Scientist: A phenylalanine stands out at this site, an aromatic ring among leucines and charged side chains. It belongs to our target, an insertion element IS150 protein InsJ-like helix-turn-helix domain-containing protein from Lactiplantibacillus.

The target sequence is: MQRGRRATYEERLAIVDYTLTHANNYQEAADKFNVSYPQVYTWVRKFKQQGAAGLVDHRGRPKQVKPES

The starting minibinder, 78 residues long, is: SRRLNRRIARLVQRIEREVTAKQAGAGGLSPAERLAALREARRMLLRLKRQYYPRLNPRVQLLVRAAIRAVTILIEQQ

Here is the predicted structure of the unmutated complex.
Amino acid sequence: MQRGRRATYEERLAIVDYTLTHANNYQEAADKFNVSYPQVYTWVRKFKQQGAAGLVDHRGRPKQVKPES
Amino acid sequence: SRRLNRRIARLVQRIEREVTAKQAGAGGLSPAERLAALREARRMLLRLKRQYYPRLNPRVQLLVRAAIRAVTILIEQQ
């Protein structure tokens, strides 16, 4: 299934690592990990800006997501 | 061991936090000083990888690889 889904911090790291080691092929990463292309794009972008800290979630705790413009 | 994995994960995260703060302006560093901090962080992370990587679980191995990649990208952007 290639629709957007929740991904854990560890999954987000793995997805970013795969994408960057496979010629920045975001669609291939989305297909492989069963996530959406926009999710992969966003996580790679945050990783390039903030490193692994940009992929952290807060377990069991809702949080307002700030725009990244 | 579980203790080693926790220690290395915390150390990697500390290195990342310190780099992030310096890149955001902590300490009033010059561009050359910010680049030097990135290179030092990369050296520390590579040393950790050389010394410990085969003994780390896959989760912490990913943290180490990701941290090295992040600082490398930042160095290349200078």

How do they meet?

Colleague: The structures are computed, so every effect on binding is a prediction rather than a measurement. The binder uses its third helix. Its Ala66 and Ala70 rest on that ring, target Phe47, and its Ile73 meets Lys48. Binder Leu62 covers target Leu13, Ala14 and Asp17, while binder Leu63 touches Leu13 and Arg69 leans on Leu20. Binder Arg59 and Arg65 form salt bridges with Glu10 and Asp17, respectively.

Scientist: Is there any binding benefit from L11E/R69H?

Colleague: Yes, a large predicted benefit. Binder Arg69 lies against only Leu20, whereas His69 hydrogen-bonds to target Asp17 and nestles against Asp17, Leu20 and Phe47. Binder Ala66 also gains Leu13, and Ile73 gains Phe47. A compact polar ring plausibly suits this boundary between acidic and greasy surface. Position 11, in the first helix, has no lasting target contact either way, but neither swap is tested alone. Both enter the parent sequence, the best design so far, on which the next variant is built.

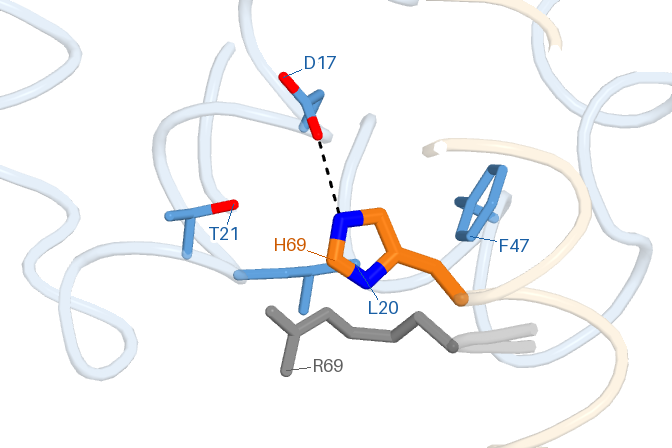
R69H beside target Asp17, Leu20, Thr21 and Phe47, with the old side chain gray, the new one orange and target residues blue. The close-ups each come from a single predicted structure, whose polar contacts are dashed; the text counts only contacts that most of the models share.

Scientist: Does A66V weaken binding?

Colleague: No, it's predicted to strengthen it. Valine touches the same target residues as alanine, Leu13 and Phe47, so its extra methyl groups probably fill that hydrophobic space better. Val66 is carried forward.

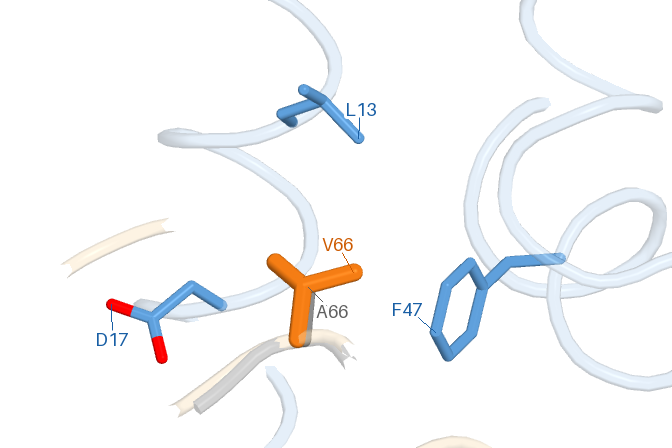
A66V with target Leu13, Asp17 and Phe47.

Scientist: Is L74F an upgrade over the parent sequence?

Colleague: Yes, it's a predicted upgrade, and it's kept. Leu74, in the binder's third helix, has no stable target contact. Phenylalanine grazes the target from Phe47 through Gly51, and the binder shifts position. Such light contact hardly explains the gain, so the new seating may contribute.

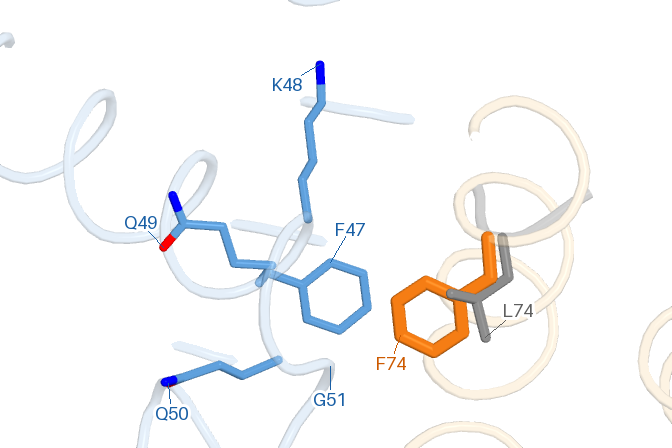
L74F with target Phe47, Lys48, Gln49, Gln50 and Gly51.

Scientist: Describe how the R65H variant binds compared with the parent sequence.

Colleague: It's expected to bind about as well. Histidine still lies against target Asp17 but loses arginine's salt bridge, which suggests that charge pair is dispensable. Arg65 stays.

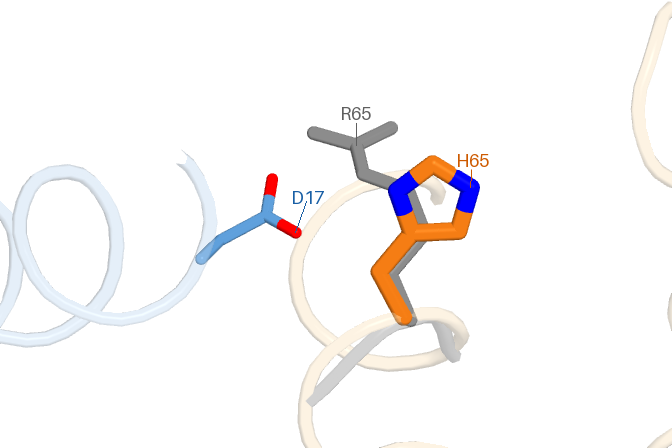
R65H beside target Asp17.

Scientist: Does binding gain anything from L62F/R65Y?

Colleague: Nothing. The pair is a large predicted liability. Binder Leu62 normally fits against Leu13, Ala14 and Asp17, with Arg65 bridging to Asp17. The variant can't be placed reliably, so its contacts are unknown. The aromatic rings may crowd this patch, though I can't divide the blame.

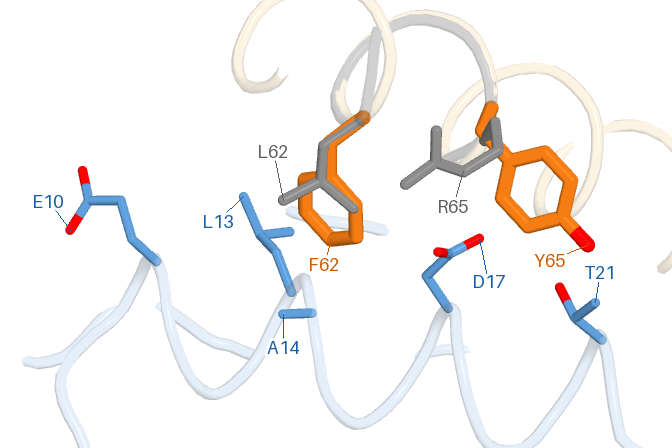
L62F/R65Y laid onto the parent's pose, with target Glu10, Leu13, Ala14, Asp17 and Thr21.

Scientist: Is binding weaker with R6M?

Colleague: No, predicted binding looks unaffected. Arg6, in the binder's first helix, touches Pro67 in a target loop. Methionine loses that contact, while binder Glu16 gains packing against target Ala52. The swap isn't kept.

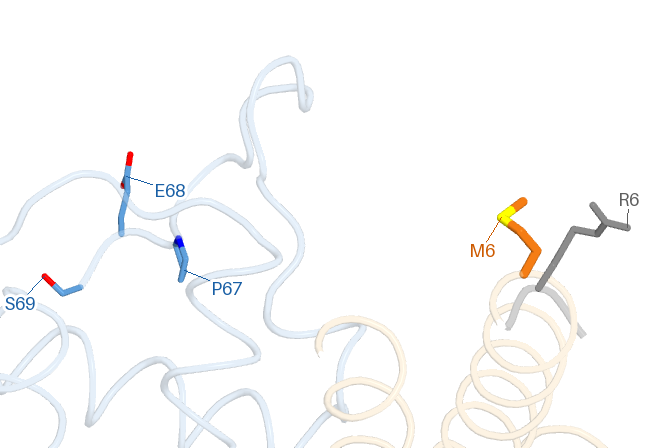
R6M with target Pro67, Glu68 and Ser69.

Scientist: Is R6F/R65H a step up for binding?

Colleague: No, it's a sideways move in the predictions. The contact with target Pro67 and the salt bridge to Asp17 both go, although His65 still rests on Asp17. Even together, those losses seem tolerable.

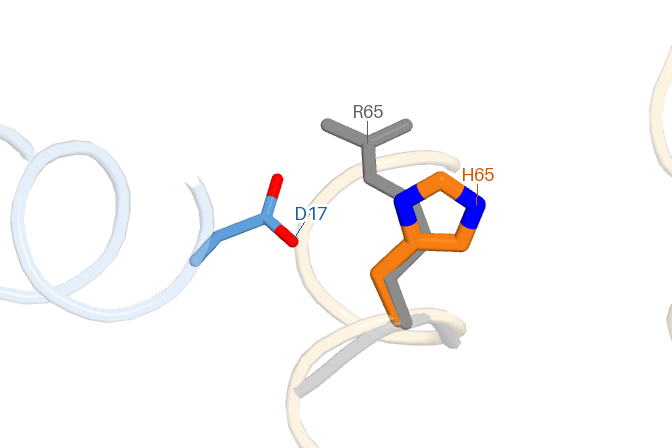
The R65H swap of this pair, beside target Asp17.

Scientist: How does R65M/A70G compare with the parent sequence?

Colleague: It's predicted to bind more weakly. Met65 loses the salt bridge and only brushes target Asp17, and Gly70 scarcely reaches Phe47, though binder Arg59 picks up packing on Glu10. Glycine removes alanine's methyl group and tends to destabilize helices, which could explain the loss, but neither swap is isolated.

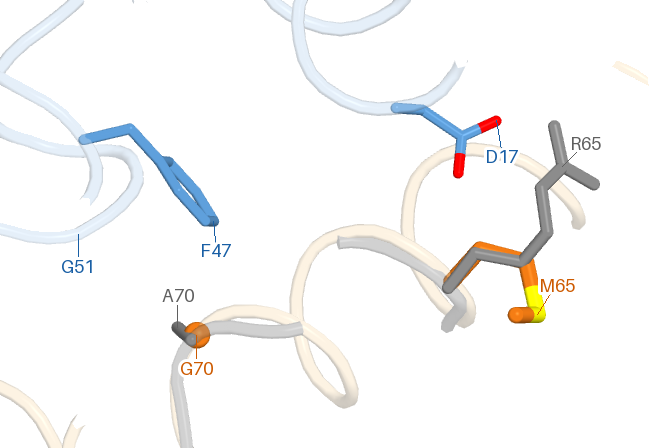
R65M/A70G with target Asp17, Phe47 and Gly51.

Scientist: Any binding benefit from E16W/Q77W?

Colleague: None. It's a severe liability as modelled, with no dependable bound arrangement. In the parent sequence, first-helix Glu16 hydrogen-bonds to the backbone of target Ala52, and third-helix Gln77 to that of Lys48. Bulky tryptophans probably can't reproduce those bonds, although either swap might account for the damage.

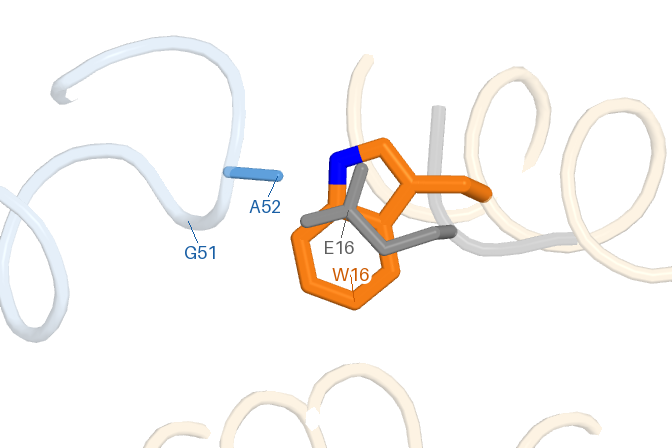
E16W laid onto the parent's pose, with target Gly51 and Ala52.

Scientist: Does K22I weaken binding?

Colleague: No, computed binding is about the same. Neither lysine nor isoleucine at this first-helix position holds a target contact, so trading charge for a greasy group probably has little to act on. Lys22 stays.

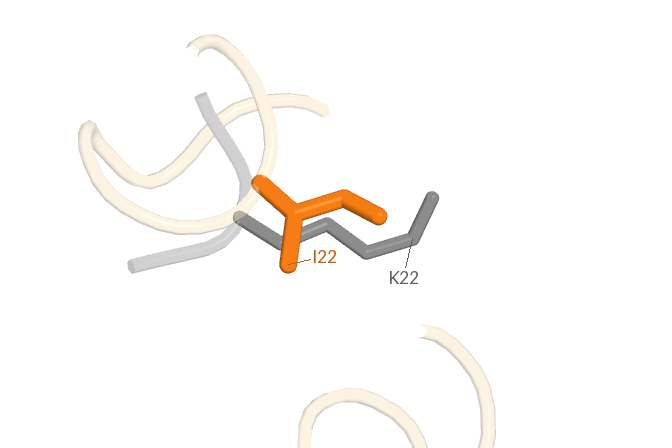
K22I, with no target residue close enough to draw.

Scientist: Would R6K count as an upgrade?

Colleague: No, it's predicted to be level with the parent sequence. Lysine preserves the positive charge but loses the contact with target Pro67, again at no evident cost.

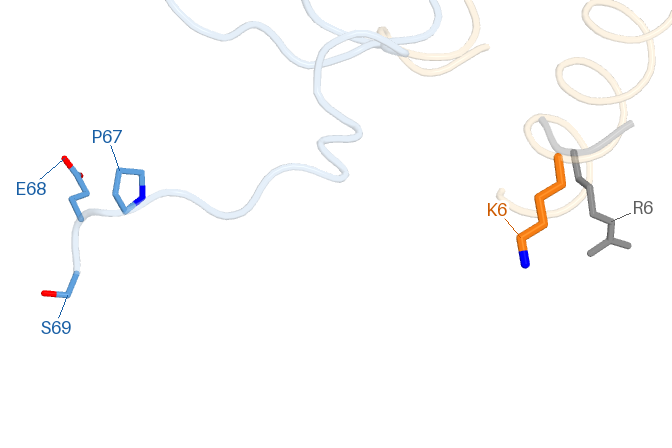
R6K with target Pro67, Glu68 and Ser69.

Scientist: Describe the binding of A70L relative to the parent sequence.

Colleague: It's expected to bind far more weakly. Binder Ala70 sits against target Phe47, and leucine reaches Lys48 and Gly51 as well. Touching more needn't mean fitting better. I infer that the helix passes close to the target here, and a larger side chain disturbs its seating.

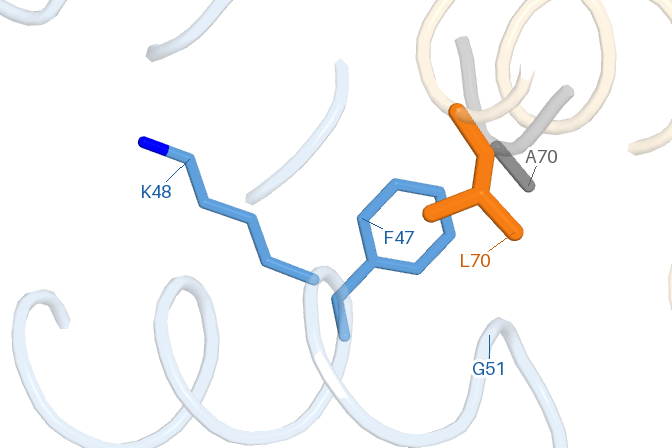
A70L with target Phe47, Lys48 and Gly51.

Scientist: Does L62W bring any benefit?

Colleague: None. It's a major predicted liability, and no trustworthy placement emerges. Tryptophan is probably too large for leucine's spot over target Leu13, Ala14 and Asp17. This time the effect belongs to binder position 62 alone.

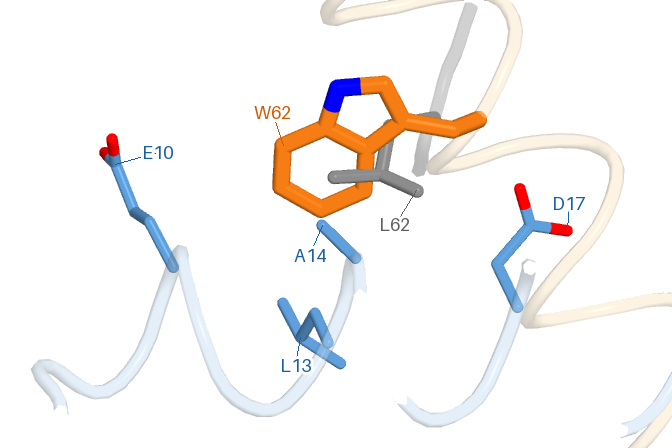
L62W laid onto the parent's pose, with target Glu10, Leu13, Ala14 and Asp17.

Scientist: Does R6A loosen binding?

Colleague: No, it looks unaffected in the model. Alanine removes most of the side chain, along with its contact to target Pro67, which argues that binder Arg6 contributes little.

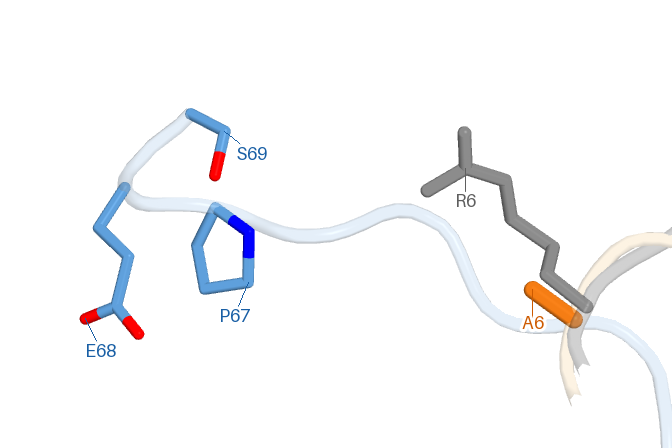
R6A with target Pro67, Glu68 and Ser69.

Scientist: Is Q13N an improvement on the parent sequence?

Colleague: No, it's a predicted sideways move and isn't kept. It shortens an amide side chain in the binder's first helix, and neither version steadily engages the target. Binder Glu16 gains packing against target Ala52, to no apparent advantage.

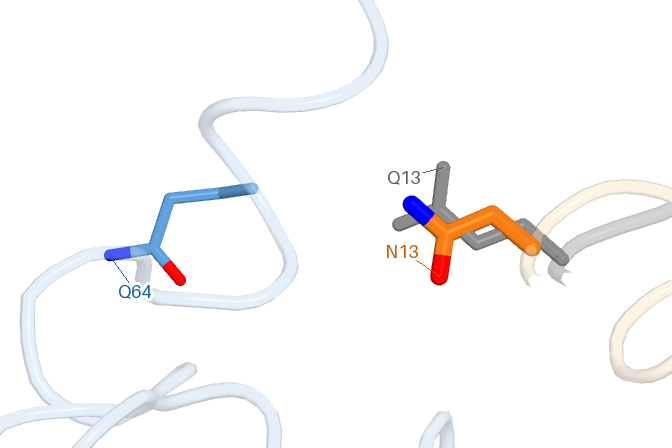
Q13N with target Gln64.

Scientist: How does the R6Y variant bind by comparison?

Colleague: Much as the parent sequence does, by prediction. Tyrosine gives up arginine's contact with target Pro67, and its ring finds no lasting partner on the target. Arg6 remains.

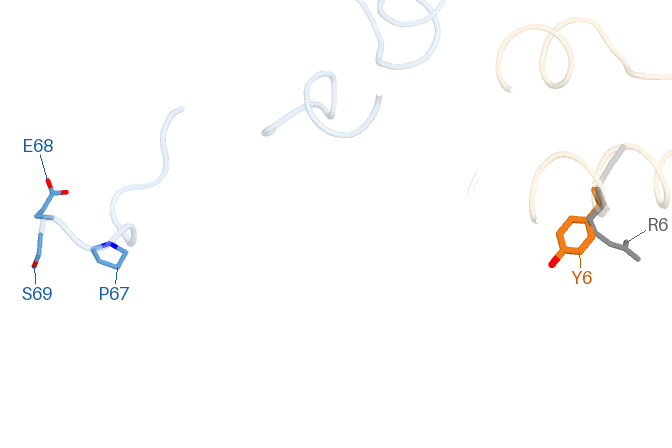
R6Y with target Pro67, Glu68 and Ser69.

Scientist: Is there a benefit from L62K/A70L?

Colleague: None. The predicted penalty is large. Lys62 keeps leucine's packing partners and adds a salt bridge to target Glu10, Leu70 meets Lys48 as well as Phe47, and binder Val66 gains Asp17. However, binder Arg65 and His69 stop packing against Asp17, and His69 loses its hydrogen bond there. A70L is very damaging alone, so I can't judge Lys62, except that its salt bridge doesn't rescue the pair.

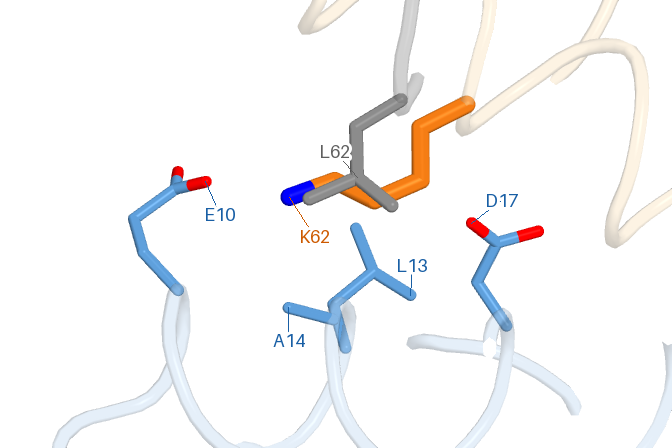
L62K with target Glu10, Leu13, Ala14 and Asp17.

Scientist: Does H69Q/F74D weaken binding?

Colleague: Yes, it's predicted to weaken it greatly, and the binder shifts. Gln69 keeps the hydrogen bond to target Asp17 and the contacts with Leu20 and Phe47, but no longer packs against Asp17. Asp74 only skims Lys48, where phenylalanine brushes Phe47 through Gly51. Either ring may matter, and keeping the hydrogen bond apparently isn't enough.

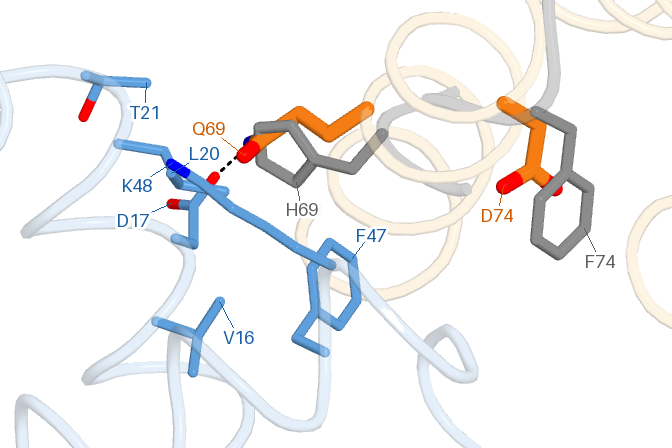
H69Q/F74D with the old binder laid onto the new pose, beside target Val16, Asp17, Leu20, Thr21, Phe47 and Lys48.

Scientist: Is V12I an upgrade?

Colleague: No, the prediction is a sideways move, so Val12 stays. Neither side chain at this first-helix position maintains contact with the target. Binder Arg59 gains packing on target Glu10 without a clear effect.

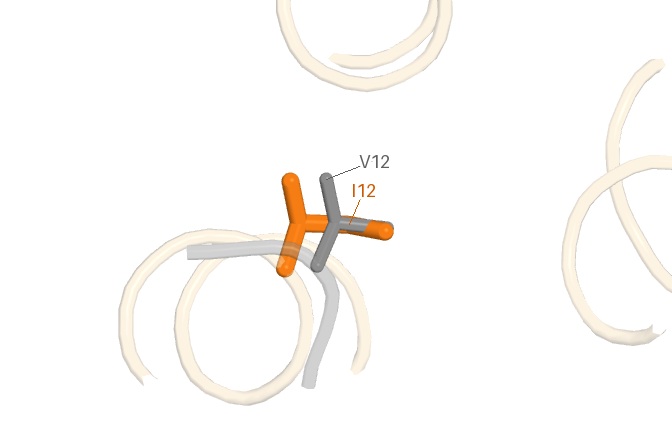
V12I, with no target residue near enough to show.

Scientist: Which design ranks best overall?

Colleague: The one carrying L11E/A66V/R69H/L74F. It's predicted to bind far better than the start, and its interface is modelled with confidence.

Its sequence is: SRRLNRRIAREVQRIEREVTAKQAGAGGLSPAERLAALREARRMLLRLKRQYYPRLNPRVQLLVRVAIHAVTIFIEQQ

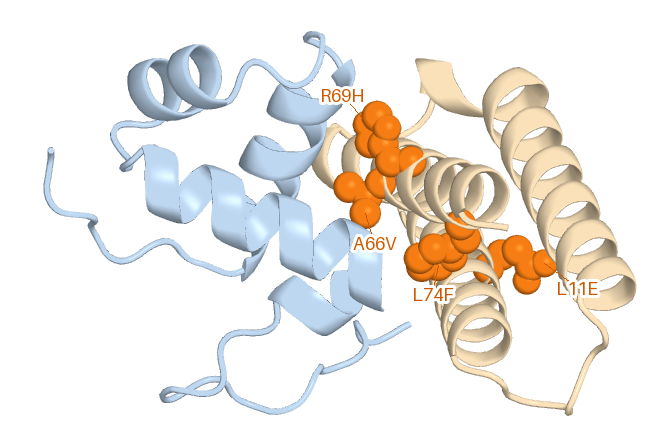
The whole final complex, with the target pale blue, the binder pale orange and side chains that differ from the start as orange spheres.

Scientist: So what does this target want from a binder?

Colleague: The predictions favor a helix fitted closely across target Leu13, Asp17, Leu20 and Phe47. On the binder, that means leucine at 62, a compact hydrophobic valine at 66, a small alanine at 70, and Ile73 against Phe47 and Lys48. They also favor histidine at 69, which combines packing with a hydrogen bond to Asp17, though it's never changed alone, and phenylalanine at 74 on the rim. Polar Glu16 and Gln77 are worth keeping for their bonds to the target backbone.

Binder position 65 accepts arginine or histidine, position 6 tolerates every swap tried, and the swaps at 12, 13 and 22 make little predicted difference. Avoid large aromatics at 62 and leucine at 70, along with the pairs R65M/A70G, E16W/Q77W and H69Q/F74D. On this surface, a side chain's fit appears to count for more than an added contact or salt bridge.